Substitutions in a nanobody against PTS sugar transporter subunit IIB

The site on this target, subunit IIB of a PTS sugar transporter from Erysipelotrichaceae, posed a mixed chemical problem. A helix carrying both positive and negative charges, with a leucine among them, led through a short loop into a strand. A binder had to accommodate charges, nonpolar surface and backbone groups within one small area. Nothing was measured in a binding experiment; all structures and outcomes here were computed.

Target sequence: MKILLLCCFGVSVDVLKKRMLQQIEEEQLDYTISVSALSEASLTGKDADVILLTPQVRFNLSKIKSLFPEKEVSCIDAQDFKQGNGQAVIAFVKNYLGNKDKK

Starting nanobody: QVQLQESGGGLVQAGGSLRLSCAASERTSDIALMGWFRQAPGREREFLAQITLFKGRTYYAESVKDRTTISRDNAKNTVYLEMNNLNADDTGIYFCAAFSGYTRGKAERFAYWGQGTQVTVSS

Predicted starting complex, target first:
């Protein structure tokens, strides 16, 4: 399972990414995280199973959904991003994947 | 980019032990899992052991778990592989690998690889 974080230039996702990786380790989920600038989304998104936009690029949500209509494309909650709440973001991804398996 | 360097390979007598080291570059925020694989000539790359970098959780291939220990030194960004009671079948190139996530021994998931270190077991 590959999670892609899309961000804009100059925005650090290092705290959130680290907290997400720590949660992945704790739960032993077969997941990986990659980070890409929004400008590269058409290339980097091809390999992703889940695409998460940081709040700074939320206005691009519809565009990215159009590029990958078969994939989960969502915006990270602004408070979760601000607080580096990796647990909440991983819980969101798990909930999506659980629903996908039922369909 | 994370770079991995193995050391500690060489000639070992049968029944002996080896200790390999893998030093990771200072970009540890890009990885969460490190592991060891090996490859004998004409065979596929074989998973040996892995360790998570936050909690130090280990996972071992069934074939070697009795005689193998993986450990870490987070201060040195280094992971170690110890293997006892070596035999000729343990001869091969030993690779360190790293991953920015979690998986269980799936070589195709690991994104970063060292160049490998040769271990040769003599009788």
């Amino acid at each position: 399972m590959k999670i892609l974080l899309l961000c804009c230039f100059g925005v650090s996702v290092d705290v959130l990414k680290k907290r997400m990786l720590q949660q992945i380790e704790e739960e032993q989920l077969d997941y990986t995280i990659s980070v890409s600038a929004l400008s590269e989304a058409s290339l980097t998104g091809k390999d992703a199973d889940v695409i998460l936009l940081t709040p700074q690029v939320r206005f691009n949500l519809s565009k990215i959904k159009s590029l990958f209509p078969e994939k989960e494309v969502s915006c990270i909650d602004a408070q979760d991003f601000k607080q580096g709440n990796g647990q909440a973001v991983i819980a969101f991804v798990k909930n999506y994947l659980g629903n996908k398996d039922k369909k | 980019q994370v770079q991995l360097q193995e050391s500690g390979g060489g000639l070992v007598q049968a029944g002996g032990s080896l200790r390999l080291s893998c030093a990771a570059s200072e970009r540890t925020s890009d990885i969460a899992l490190m592991g060891w694989f090996r490859q004998a000539p004409g065979r596929e790359r074989e998973f040996l052991a892995q360790i998570t970098l936050f909690k130090g959780r280990t996972y071992y291939a069934e074939s070697v778990k009795d005689r193998t220990t993986i450990s870490r030194d987070n201060a040195k960004n280094t992971v170690y592989l110890e293997m006892n009671n070596l035999n000729a079948d343990d001869t091969g190139i030993y690779f360190c690998a790293a991953f920015s996530g979690y998986t269980r021994g799936k070589a195709e998931r690991f994104a970063y690889w060292g160049q490998g270190t040769q271990v040769t077991v003599s009788s």

Residues are numbered sequentially along each chain, without an antibody numbering scheme. Each mutant was built on the best design so far, called the template, and compared with it. Substitutions were always in the binder.

The first mutant had leucine in place of Tyr102 in CDR3. With the template as the baseline, this sharply lowered predicted affinity. The tyrosine had rested against the target's Gln28 and Leu29 and made a backbone hydrogen bond with its Tyr31. The mutant could not be placed reliably, suggesting that a smaller aliphatic side chain was a poor substitute for the ring.

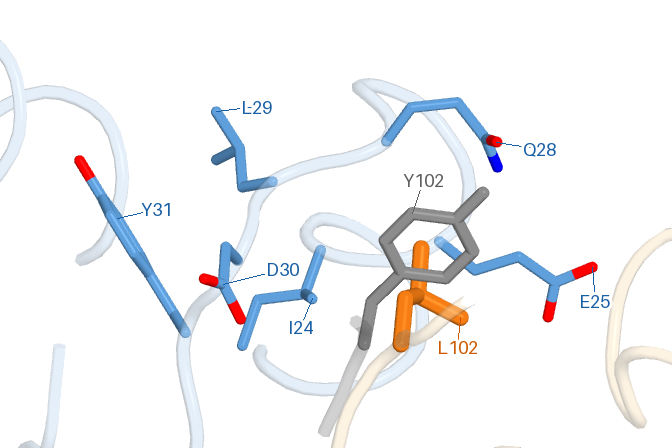
Leucine in place of Tyr102 near the target's Gln28, Leu29 and Tyr31, with the old side chain gray, the new one orange and target residues blue. Dashes in these pictures mark polar contacts in a single prediction; a bond that most other predictions lack is treated as absent in the text.

For proline in place of Arg109 in CDR3, the computed binding verdict was strongly unfavorable. The arginine had formed a salt bridge with the target's Asp30 and a hydrogen bond to its backbone. Proline can supply neither, which may explain why no dependable complex emerged on this template.

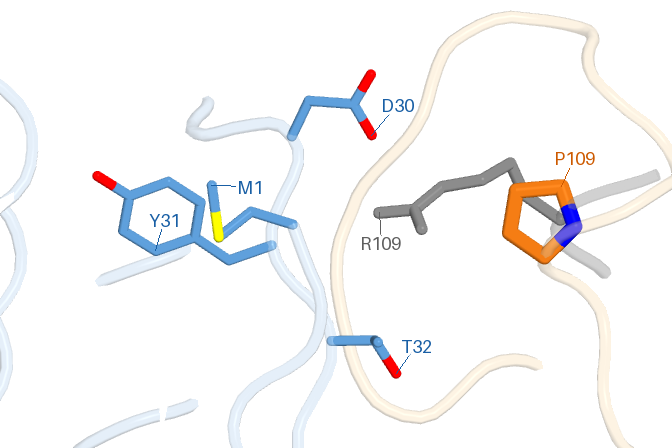
Proline in place of Arg109 near the target's Asp30 and Thr32.

In this model, threonine in place of Ser100 and serine in place of Thr103, both in CDR3, appeared to leave the binder much worse at binding. Ser100 had hydrogen-bonded to the target's Thr32 and Ile33, and Thr103 to its Asp30. Both hydroxyls survived, yet the placement became uncertain, a result the contacts did not explain.

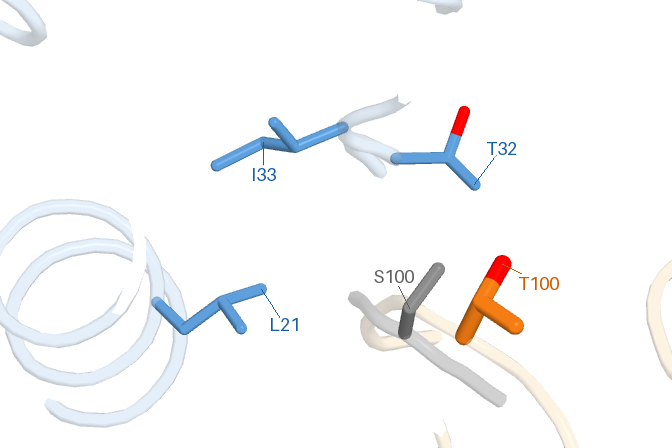
Threonine in place of Ser100 near the target's Leu21, Thr32 and Ile33.

The predicted effect of aspartate in place of Phe99 and lysine in place of Arg109, both in CDR3, was far weaker binding. Phe99 had lain against the target's Thr32, where a charge may have been unwelcome, and lysine offers the target's Asp30 fewer hydrogen bonds than arginine. No clear arrangement was found, and either change could have been responsible.

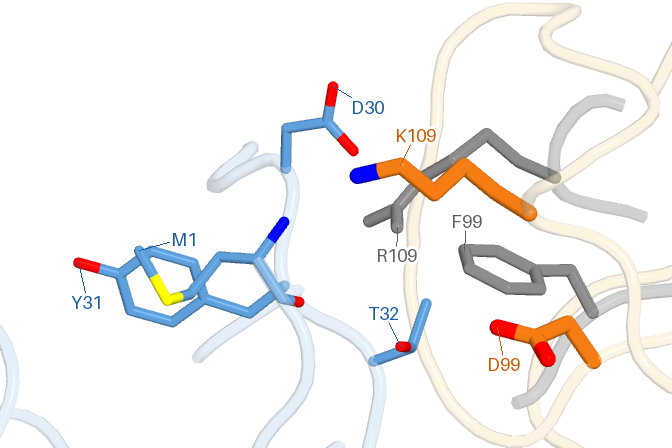
Aspartate in place of Phe99 and lysine in place of Arg109 near the target's Asp30 and Thr32.

Against the template, methionine in place of Ser100 and lysine in place of Tyr102 greatly reduced predicted affinity, leaving no trustworthy complex. The pair removed both a hydroxyl beside the target's strand and the ring beside its loop. Long, flexible side chains may have fitted these spots poorly.

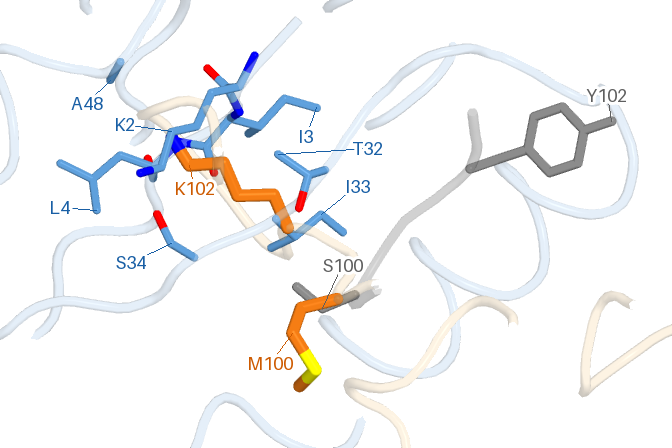
Methionine in place of Ser100 and lysine in place of Tyr102, overlaid on the template's pose near the target's Thr32, Ile33 and Ser34.

For asparagine in place of the binder's Asp30 in CDR1 and tyrosine in place of Ser100, the modelled verdict was strongly unfavorable. The first removed the charge that had paired with the target's Lys17, and the second may have crowded the strand. With the binder's position unresolved, their effects could not be separated.

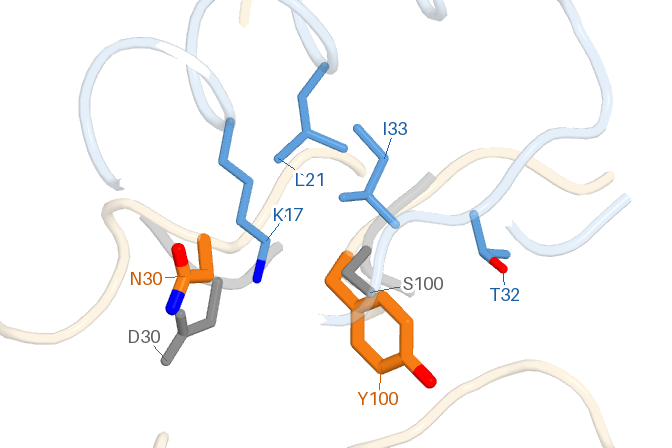
Asparagine in place of the binder's Asp30 and tyrosine in place of Ser100 near the target's Lys17, Leu21 and Ile33.

Asparagine in place of Ser100 and serine in place of Arg109 appeared, in the model, to make a much poorer binder, with no settled orientation. Asparagine could still form hydrogen bonds, though perhaps not serine's, while Ser109 lacked the charge and reach that arginine had offered the target's Asp30.

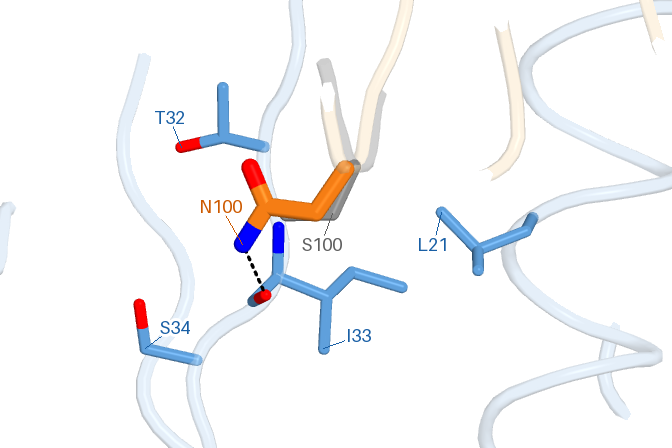
Asparagine in place of Ser100 near the target's Leu21, Thr32 and Ile33.

Methionine in place of Phe54 in CDR2, with phenylalanine in place of Tyr102, was expected to weaken binding greatly. Phe54 had lain against Gln22 and Glu25 of the target's helix, and a flexible chain may have covered them less well. Position 102 lost only a hydroxyl. The complex was too uncertain to show which mattered.

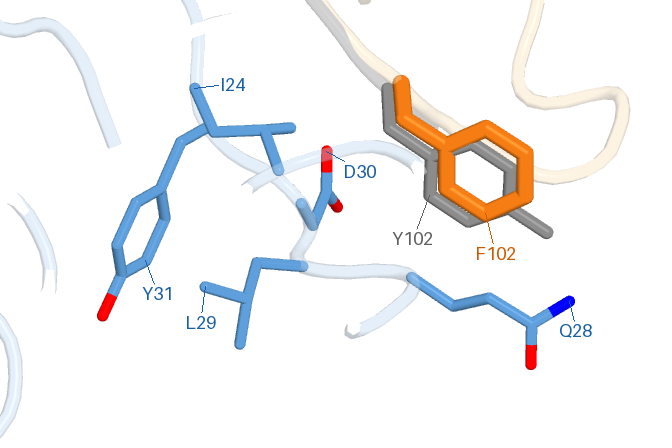
Phenylalanine in place of Tyr102 near the target's Gln28, Leu29 and Tyr31.

Relative to the template, alanine in place of Phe54, again with phenylalanine in place of Tyr102, steeply lowered predicted affinity and gave no reliable placement. Alanine removed most of the side chain that had met the helix. Because both mutants at position 54 also carried Phe102, the missing tyrosine hydroxyl remained an equally possible cause.

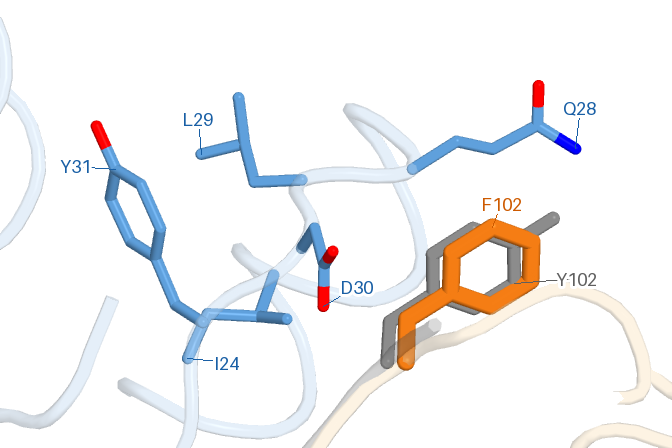
Phenylalanine in place of Tyr102 near the target's Ile24, Gln28 and Leu29.

For leucine in place of Phe99 and aspartate in place of Ser100, the computed verdict was strongly favorable. Leucine kept the contact with the target's Thr32. Aspartate gave up most of serine's hydrogen bonds, but kept the backbone pairing with the target's Ile33 and added a salt bridge to its Lys17. Neither change could be credited alone, and both entered the template.

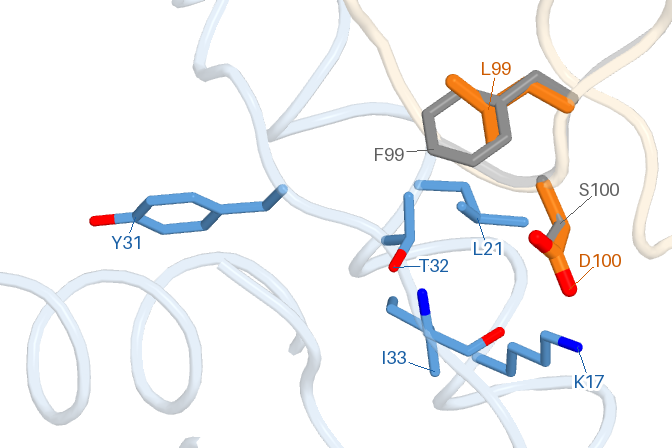
Leucine in place of Phe99 and aspartate in place of Ser100 near the target's Lys17, Thr32 and Ile33.

In this model, asparagine in place of Ser29 in CDR1 left the binder about as good at binding as before. Serine had only grazed the target's Leu21, and asparagine made no lasting contact, so the position seemed peripheral. The template kept serine.

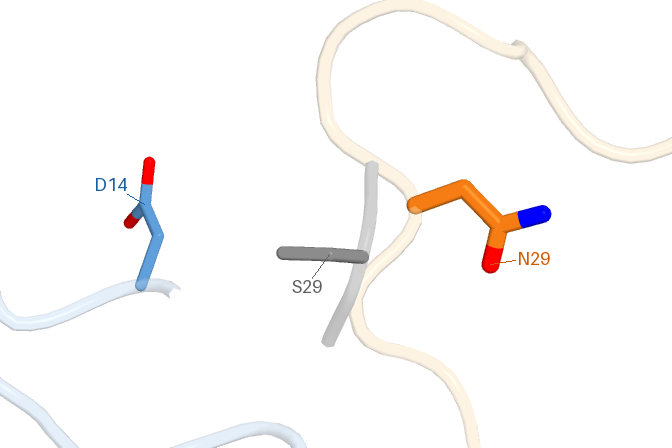
Asparagine in place of Ser29, shown with the target's Asp14.

The predicted effect of serine in place of Ala32 in CDR1 and proline in place of Arg109 was stronger binding. Serine stayed against the target's Leu21. Proline lost arginine's bonds and merely brushed the target's Asp30 and Thr32, while the binder's Asp100 gained packing against the target's Lys17. Proline had been costly earlier, so its effect apparently depended on the residues at 32, 99 or 100. Both substitutions were carried forward.

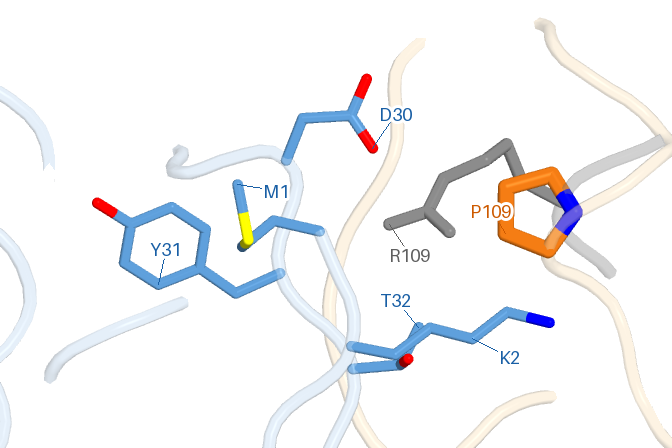
Proline in place of Arg109 near the target's Asp30, Tyr31 and Thr32.

With that template as the baseline, lysine in place of Gly101 in CDR3 and arginine in place of Tyr102 drastically lowered predicted affinity. Glycine had sat in light contact with the target's Leu21, Ile24, Tyr31 and Thr32, probably leaving little room for a side chain. The tyrosine ring was also gone, and no credible complex was obtained.

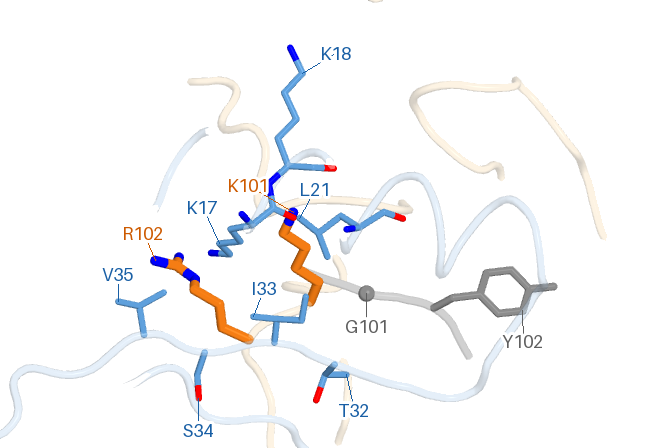
Lysine in place of Gly101 and arginine in place of Tyr102, overlaid on the template's pose near the target's Leu21, Thr32 and Ile33.

For serine in place of Asp100, the modelled verdict was favorable. The restored serine gave up the salt bridge to the target's Lys17, nestled against its Leu21 and kept the backbone bond to its Ile33. A small neutral residue seemed to suit this spot better, and the earlier gain may have owed more to Leu99 than to aspartate. This mutant became the template.

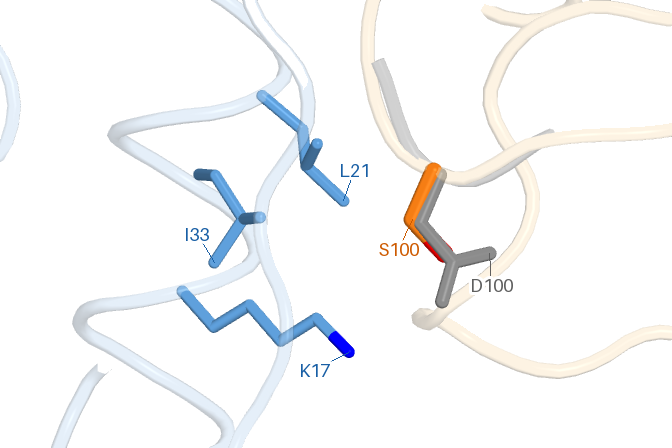
Serine in place of Asp100 near the target's Lys17, Leu21 and Ile33.

In this model, asparagine in place of Tyr102 and serine in place of Lys106 in CDR3 left the binder far worse at binding. Asparagine kept the backbone bond to the target's Tyr31 and hydrogen-bonded to its Leu29 backbone, but lost the ring's packing. Serine lost the salt bridge to the target's Asp30. The binder shifted, breaking hydrogen bonds from its Arg57 to the target's Glu26 backbone and from its Thr103 to the target's Asp30.

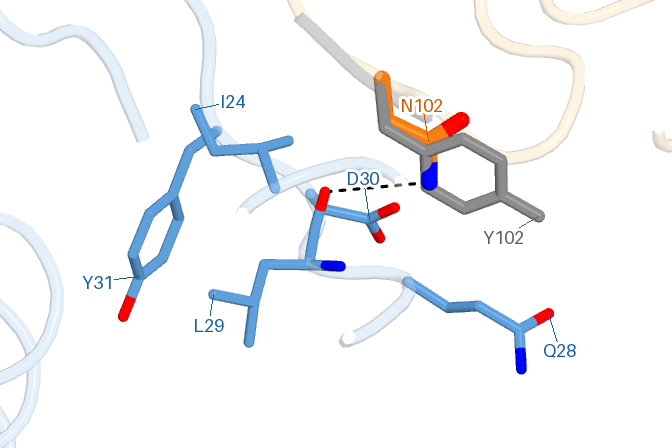
Asparagine in place of Tyr102 near the target's Gln28, Leu29 and Tyr31.

With lysine in place of Leu53 in CDR2, binding was expected to be neither stronger nor weaker. Both side chains only skimmed the target's Glu25, and the added charge formed no salt bridge. Leucine stayed in the template.

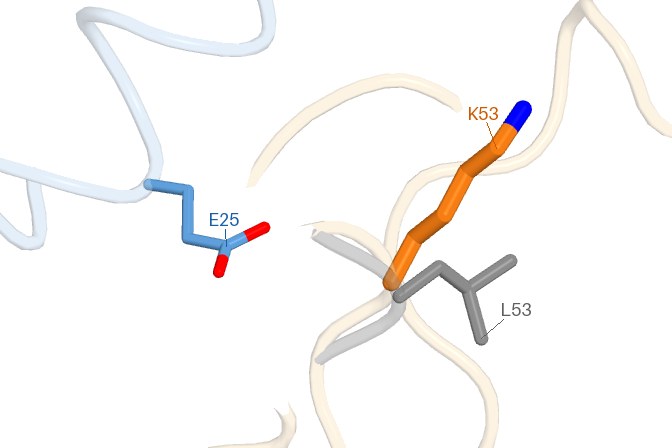
Lysine in place of Leu53 near the target's Glu25.

Compared with the template, phenylalanine in place of Thr52 in CDR2 and threonine in place of Leu53 sharply lowered predicted affinity, and the binder found no definite position. Thr52 had touched and hydrogen-bonded to the target's Glu25. A bulky ring without a hydroxyl was the likelier culprit, since position 53 had tolerated lysine, but it was not tested alone.

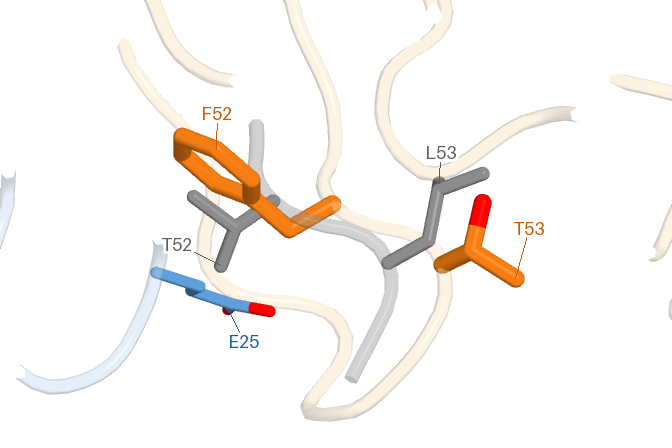
Phenylalanine in place of Thr52 and threonine in place of Leu53 near the target's Glu25.

The best design overall carried serine in place of Ala32, leucine in place of Phe99 and proline in place of Arg109, with Ser100 restored. Its interface was modelled with confidence, and its predicted binding was far better than that of the starting nanobody.

Final sequence: QVQLQESGGGLVQAGGSLRLSCAASERTSDISLMGWFRQAPGREREFLAQITLFKGRTYYAESVKDRTTISRDNAKNTVYLEMNNLNADDTGIYFCAALSGYTRGKAEPFAYWGQGTQVTVSS

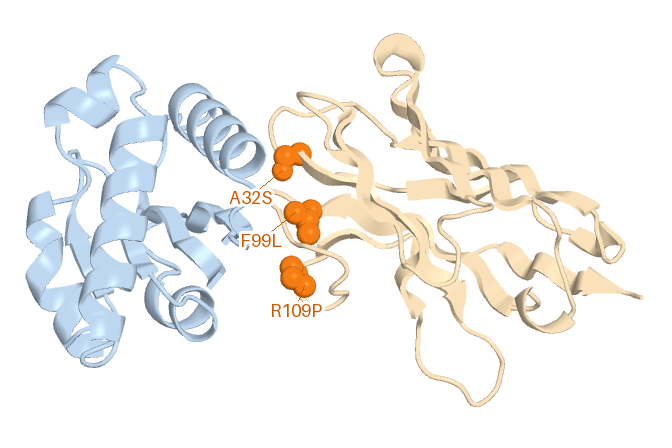
The final complex, with the target pale blue, the binder pale orange and side chains that differ from the start as orange spheres.

Along the target's strand and loop, the predictions favored small residues at binder positions 100 and 101 and tyrosine at 102, with backbone bonds to the target's Ile33 and Tyr31. The binder's Thr103 and Lys106 supplied a hydroxyl and a positive charge for the target's Asp30, while Arg104 hydrogen-bonded to its Gln28. Leucine at 99 and proline at 109 were favored in combination with other changes.

Along the helix, the favored design offered an acid at binder position 30 for the target's Lys17, despite the nearby like charge of its Asp14, and a small residue at 32 against its Leu21. The binder's Thr52 gave a hydroxyl to the target's Glu25, Phe54 covered the helix surface, and Lys55 and Arg57 paired with its Glu26. Much of this support came from contacts and paired substitutions rather than isolated tests. Positions 29 and 53 seemed to matter little. The predictions argued against replacing Tyr102 and, less directly, against adding bulk at 52, 100 or 101, placing an acid at 99, or removing the ring at 54 or the charge at 106.